# A nanobody against a helical face of an inhibitor I9 domain

A surface that mixes charged, polar and oily groups at close quarters poses a difficult chemical problem. A binder must repay the cost of stripping water from the polar groups while also fitting the nonpolar ones. The site here, on an inhibitor I9 domain-containing protein from Omphalotaceae, was such a surface: mostly helical, with glutamates, a lysine and small neutral residues alongside two phenylalanines.

Target sequence: MSNYIISFKDTATPEQIQEFQNEVTSGGGELKHTFKLNPGFSAKIQPQTLQAFKEKASLSDSIIASIEEDGVVTTQ

Starting nanobody: QVQLQESGGGLVAAGGSLRLSCAASGNTSGIHTMGWYRQAPGKERELVASITRLGVTNYADSVKGRFTISRDNAKNTVYLAMASLKPEDTAVYYCAARKKPVPNIAYISEDDYDYWGQGTQVTVSS

This is the structural model for those sequences.
Amino acid sequence: MSNYIISFKDTATPEQIQEFQNEVTSGGGELKHTFKLNPGFSAKIQPQTLQAFKEKASLSDSIIASIEEDGVVTTQ
Amino acid sequence: QVQLQESGGGLVAAGGSLRLSCAASGNTSGIHTMGWYRQAPGKERELVASITRLGVTNYADSVKGRFTISRDNAKNTVYLAMASLKPEDTAVYYCAARKKPVPNIAYISEDDYDYWGQGTQVTVSS
Repeated sequence: MSNYIISFKDTATPEQIQEFQNEVTSGGGELKHTFKLNPGFSAKIQPQTLQAFKEKASLSDSIIASIEEDGVVTTQ
Repeated sequence: QVQLQESGGGLVAAGGSLRLSCAASGNTSGIHTMGWYRQAPGKERELVASITRLGVTNYADSVKGRFTISRDNAKNTVYLAMASLKPEDTAVYYCAARKKPVPNIAYISEDDYDYWGQGTQVTVSS
């Protein structure tokens, strides 16, 4: 289970962002930080949950702006 | 305030397939987790599969690789595709739903579900 940063488009509502946060914890992940200035959060995310987020992000009307692996990726 | 209606049960030969459906009606906004449970005669009701609103799944070990849970959020319907059926799969299958997110779907218990269907009989003949 790795840390990820999920960023949302400015069109995302707090309720839409909360739904993704709920899926993180329901999938056995752990929320880390909720960002105030940019819509998004960081979390430990299980692989199945991450795959579901990636599938949602690929939709043309998705509110997800980016999904990035945090911490470990900074050494690349 | 939420009604669940199962369908698709019946009699099938061992090795066969069935697809169960469960349609939710009433005040369905906010349903997060849905699941399938089953109860064989003389046994406790047991988990078969659960699924979150965005598609994260959990399966009982006894059905992994044979059963697939899925849902259509636009229709408020959850499905259970059952393949390679065995006589041991004979049971009444129940649909269940929960409005609030669960802390971890892998540890959801039947007491966490708010709404239950009436059940549909699945009988697998040898």

Residues are numbered sequentially along each chain, not by an antibody scheme. Every structure and effect described here was computed by a prediction model, not measured.

In the starting complex, the nanobody's CDR1 and CDR2 loops converged on target Glu23, and CDR2 also reached Glu19, Phe20, Gln48 and Thr49. CDR3 lay along target Asn22, Ser26 and Gly28. Each variant carried one swap in the nanobody and was compared with the baseline, the best design up to that point.

## 1. His32Asn

Replacing His32 in CDR1 with asparagine reduced predicted binding. The histidine had formed a hydrogen bond to target Glu23, and the variant could not be placed reliably on the target. Asparagine can also donate hydrogen bonds, but it is shorter and may have fallen short of the carboxylate.

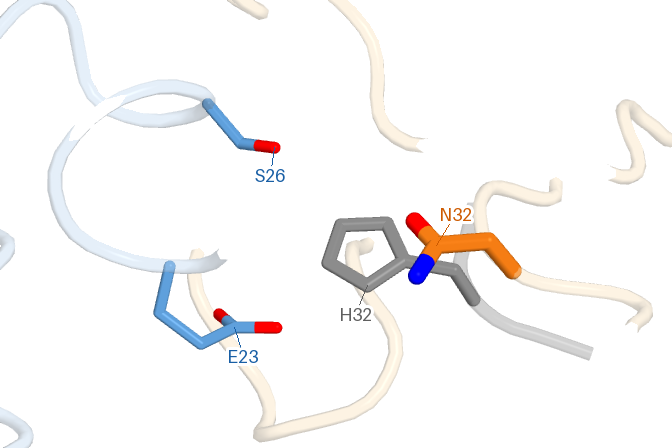
His32Asn near target Glu23 and Ser26, with the old side chain gray, the new one orange and target residues blue. These views use one predicted model apiece and draw its polar contacts as dashes; a bond that most other predictions lack is treated as absent in the text.

## 2. Asn104Tyr

With tyrosine for Asn104 in CDR3, the nanobody was less likely to bind, by the model. Asparagine had rested against Gly28, in a target loop, whereas the variant had no dependable binding geometry. A glycine lets neighbors come close to the backbone, so a large ring may have been hard to accommodate.

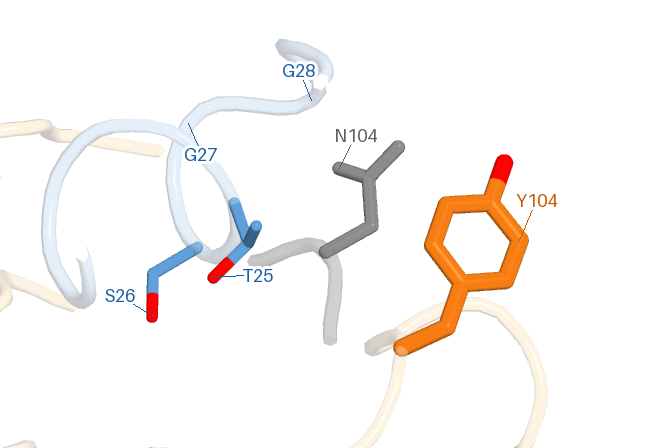
Asn104Tyr overlaid on the baseline pose, beside target Thr25, Ser26, Gly27 and Gly28.

## 3. Gly55Tyr

Predicted affinity decreased when Gly55 in CDR2 became tyrosine. The glycine had only grazed target Gln48, and the model settled on no convincing complex for the variant. So slight a contact explains little, although glycine can adopt backbone angles that strain other residues, and the loop may have relied on them.

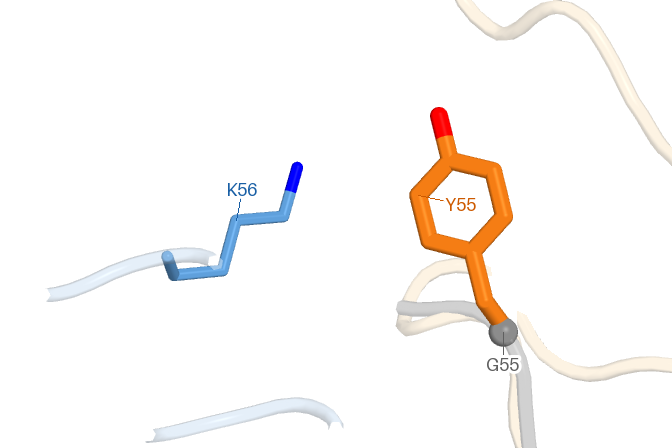
Gly55Tyr overlaid on the baseline pose, with target Lys56.

## 4. Leu54Arg

Arginine in place of Leu54 in CDR2 lowered predicted affinity. Leucine had nestled against target Phe20 and Glu23 while its backbone hydrogen-bonded to Glu23. The variant's placement was uncertain. Nearby glutamates might seem to invite a positive charge, but the result suggests that this side chain occupied a nonpolar spot where a guanidinium group was costly to bury.

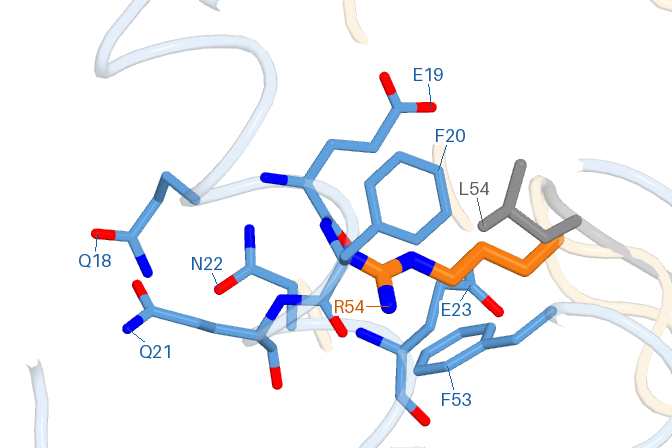
Leu54Arg overlaid on the baseline pose, among target residues including Glu19, Phe20, Glu23 and Phe53.

## 5. Gly55Leu

The Gly55Leu swap made binding less likely, by the model. Glycine's faint touch on target Gln48 again gave way to an unresolved complex. Since both an aromatic and an aliphatic replacement had lost ground, the likelier cause was a lack of room or a need for glycine's flexibility in CDR2.

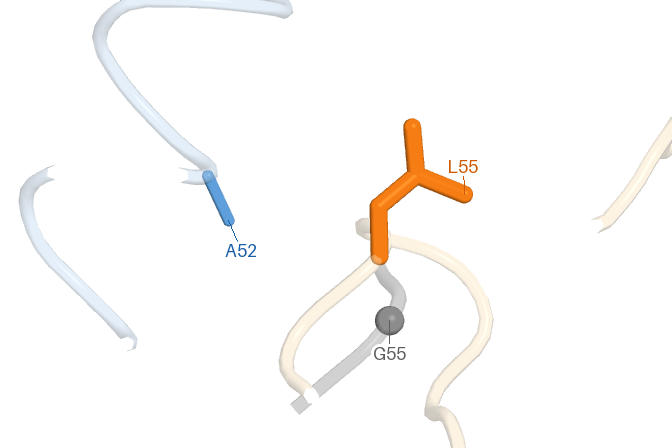
Gly55Leu shown with target Ala52.

## 6. Val56Tyr

Predicted binding was reduced by exchanging Val56 in CDR2 for tyrosine. Valine had sat against target Thr49, and no trustworthy pose emerged with the larger residue. A compact, branched side chain plausibly suited this helical surface better than a long phenolic one.

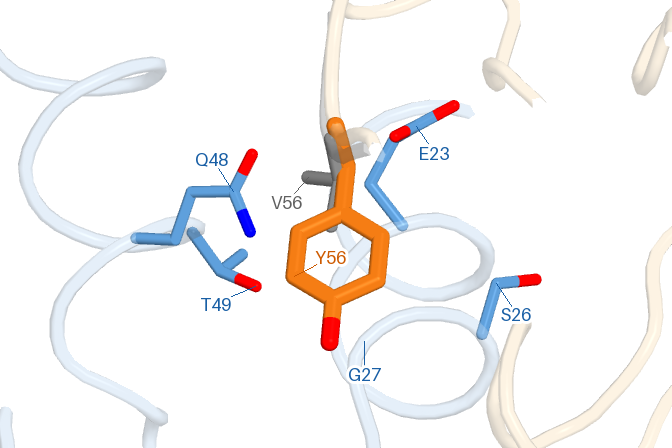
Val56Tyr overlaid on the baseline pose, near target Glu23, Ser26, Gly27, Gln48 and Thr49.

## 7. Arg53Glu

Changing Arg53 in CDR2 to glutamate decreased predicted affinity. Arginine had made a salt bridge with target Glu19, and the variant's orientation was left in doubt. The swap both removed that pairing and probably brought like charges together near Glu19 and Glu23, so this variant alone could not separate the two effects.

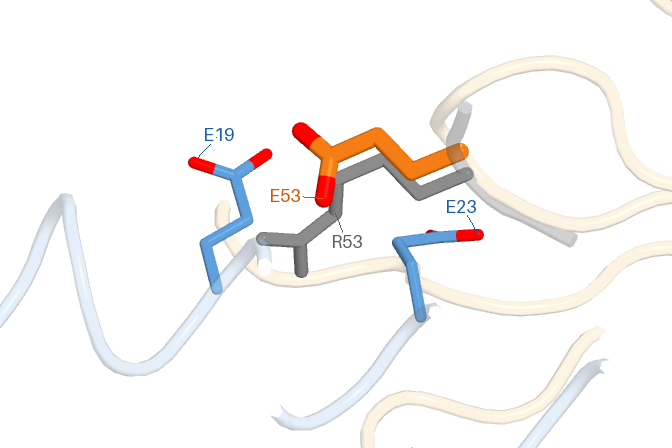
Arg53Glu beside target Glu19 and Glu23.

## 8. Thr52Ile

Isoleucine at position 52 of CDR2, replacing threonine, improved predicted binding. Threonine had hydrogen-bonded to target Glu23, whereas isoleucine made van der Waals contact with both Glu23 and Ser26. The salt bridge from nanobody Arg53 to target Glu19 also disappeared.

Both side chains branch at the beta carbon, but isoleucine offers more nonpolar surface. That fuller fit apparently outweighed the lost polar interactions, as can happen when water competes for the same partners. Thr52Ile entered the baseline.

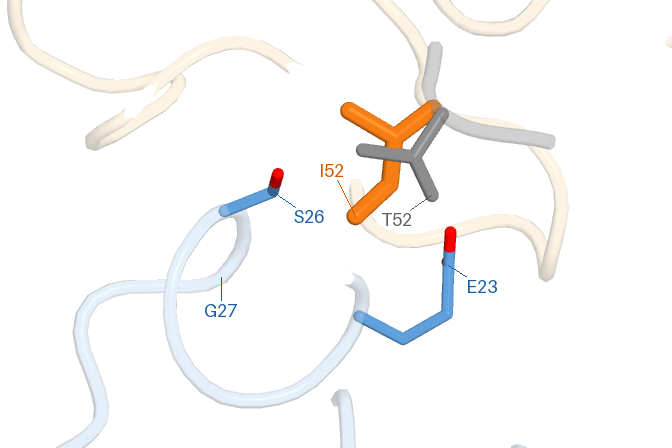
Thr52Ile against target Glu23, Ser26 and Gly27.

## 9. Val102Pro

Proline in place of Val102 in CDR3 sharply reduced predicted binding. Valine had leaned on target Ser26 and formed a backbone hydrogen bond to it, and the variant yielded no credible complex. Proline lacks an amide hydrogen and restricts the backbone, either of which could have disrupted that attachment.

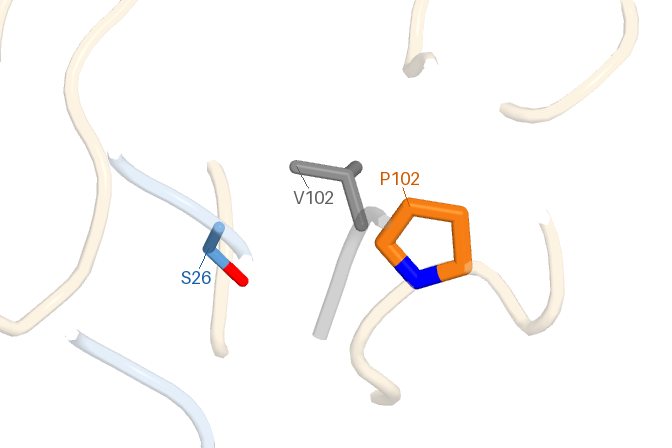
Val102Pro overlaid on the baseline pose, next to target Ser26.

## 10. Leu54Phe

Predicted affinity increased greatly when Leu54 became phenylalanine. In this baseline, leucine touched target Phe20, Glu23 and Phe53. Phenylalanine kept those contacts and the backbone hydrogen bond to Glu23, and extended to target Glu19 and Lys56. The salt bridge between nanobody Arg53 and target Glu19 returned as well.

The broad ring probably filled the space by the two target phenylalanines more completely, with the hydrocarbon stems of the charged residues as a rim. Read with the arginine variant, this pointed to a preference for uncharged bulk. Leu54Phe joined Thr52Ile in the baseline.

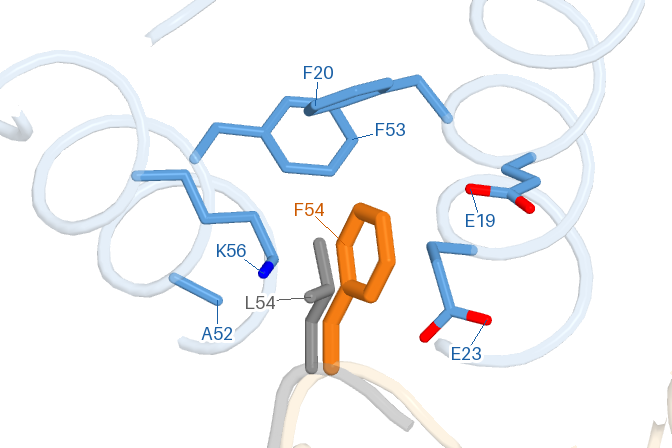
Leu54Phe among target Glu19, Phe20, Glu23, Ala52, Phe53 and Lys56.

## 11. Val102Pro

Introduced into the updated baseline, Val102Pro made the nanobody far less likely to bind, by the model. Valine had still held target Ser26 through side-chain contact and a backbone hydrogen bond, and the proline variant again lacked a well-defined pose. The better-fitting CDR2 evidently could not compensate for this change in CDR3.

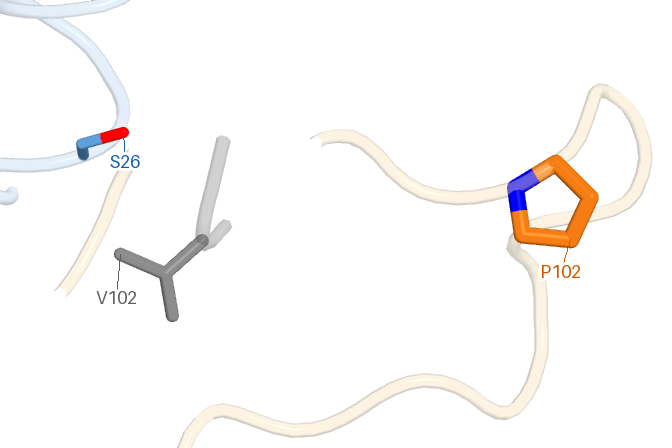
Val102Pro overlaid on the pose of the updated baseline, with target Ser26.

## 12. Val56Ile

Lengthening Val56 to isoleucine lowered predicted affinity. Valine by now touched both Gln48 and Thr49 of the target, and isoleucine touched the same residues, so the contacts did not explain the decline. The extra carbon found no new partner and may have crowded an already snug fit.

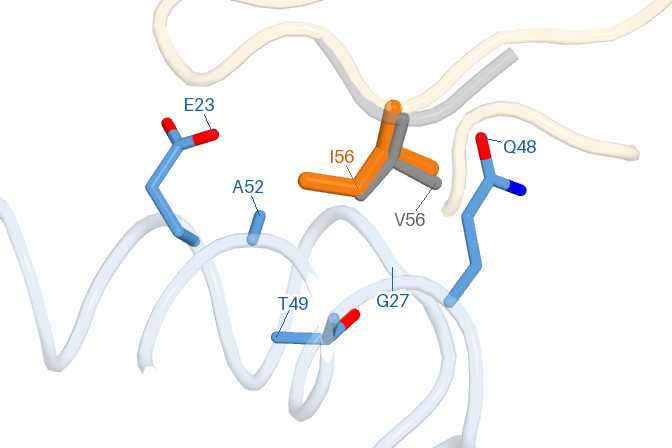
Val56Ile near target Glu23, Gly27, Gln48, Thr49 and Ala52.

## 13. Val56Phe

The Val56Phe variant showed a large decrease in predicted affinity. Its ring retained valine's contacts with target Gln48 and Thr49 and added Gly27, but touching more of the target did not mean fitting it better. Tyrosine, isoleucine and phenylalanine had each fared worse than valine, which suggests that space here was limited.

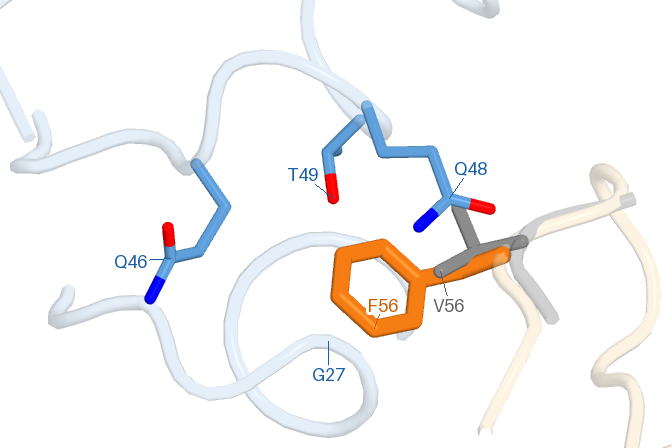
Val56Phe beside target Gly27, Gln46, Gln48 and Thr49.

## 14. Pro103Leu

Predicted binding fell steeply with leucine substituted for Pro103 in CDR3. Proline had only brushed target Thr25 and Ser26, yet the model could not position the variant with any assurance. Its role may have been conformational, with the ring shaping the loop so that nanobody Val102 and Ile105 could hydrogen-bond to Ser26.

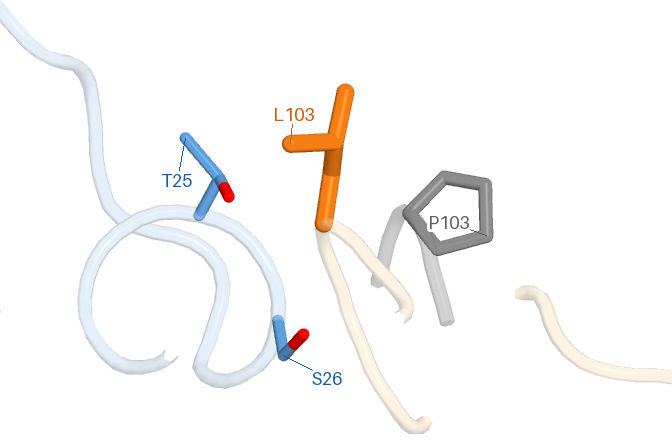
Pro103Leu overlaid on the baseline pose, by target Thr25 and Ser26.

## 15. Ile52Ser

Swapping Ile52 for serine made binding much less likely, by the model. Isoleucine had fitted against target Glu23 and Ser26, while the serine variant had no reliable docking arrangement. Serine restored a hydroxyl like that of the original threonine, but with even less bulk. Together, the three residues suggested that filling this space mattered more than offering a hydrogen bond.

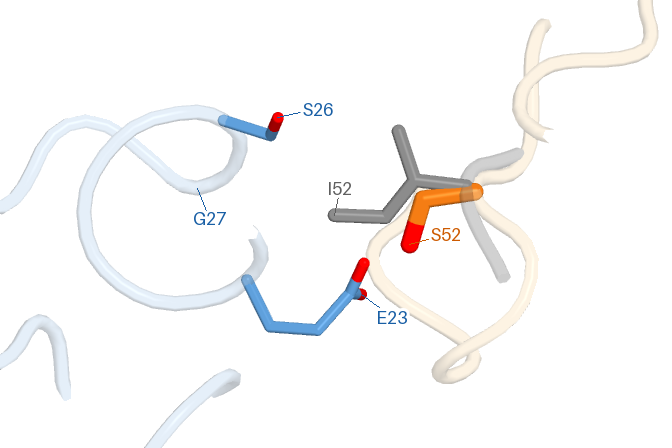
Ile52Ser overlaid on the baseline pose, near target Glu23, Ser26 and Gly27.

## 16. Arg53Leu

Predicted binding improved when Arg53 was replaced by leucine. The salt bridge to target Glu19 gave way to nonpolar contact with the same residue. An exposed ion pair often yields little once desolvation and side-chain ordering are paid for, and leucine may have covered the glutamate's stem more cheaply. Positive charge was thus dispensable, and the earlier glutamate result probably reflected repulsion or poorer nonpolar contact. Arg53Leu was retained.

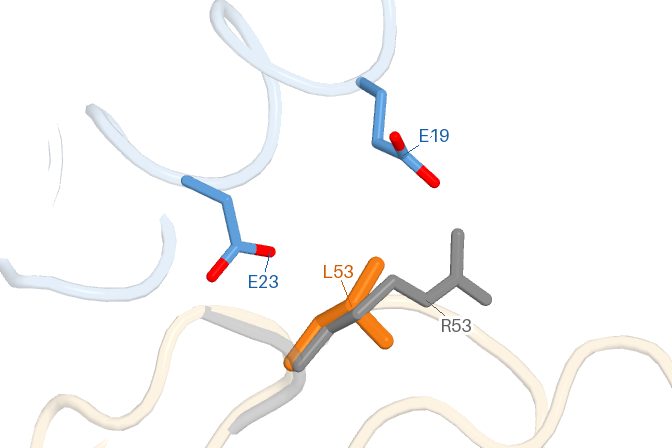
Arg53Leu beside target Glu19 and Glu23.

## What the target asks of a binder

The best design was Thr52Ile/Arg53Leu/Leu54Phe. It was far more likely to bind than the starting nanobody, by the model, and its interface was predicted with confidence.

Final nanobody: QVQLQESGGGLVAAGGSLRLSCAASGNTSGIHTMGWYRQAPGKERELVASIILFGVTNYADSVKGRFTISRDNAKNTVYLAMASLKPEDTAVYYCAARKKPVPNIAYISEDDYDYWGQGTQVTVSS

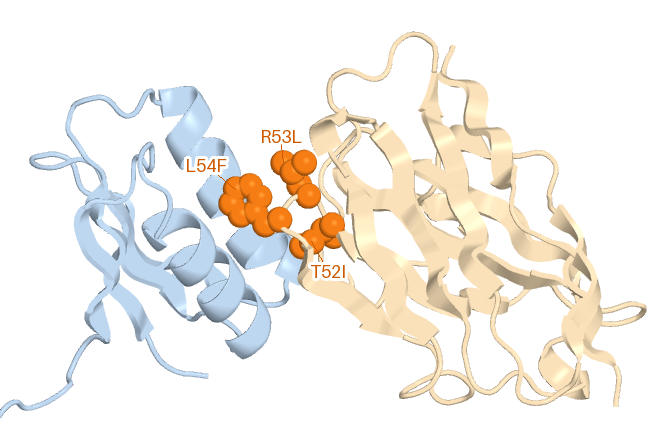
The final complex, with the target pale blue, the nanobody pale orange and the side chains that differ from the start as orange spheres.

The predictions favored a nonpolar run in CDR2, despite the charges on the target. Nanobody position 54 did best with an aromatic ring against target Phe20 and Phe53. Position 52 preferred a branched hydrocarbon against target Glu23 and Ser26, and position 53 an aliphatic side chain against Glu19.

Around this patch, the modelled interface kept its polar anchors: nanobody His32 and the backbone of Phe54 to target Glu23, Thr57 to target Gln48, and the backbones of Val102 and Ile105 to target Ser26. Nanobody Pro101 rested against target Asn22.

The predictions also favored leaving the nanobody's Gly55, Val56 and Asn104 small and keeping Pro103. They argued against shortening His32, placing serine at 52, an acid at 53 or arginine at 54, and introducing proline at 102. Added hydrophobic bulk was expected to help only where the target appeared to have room for it.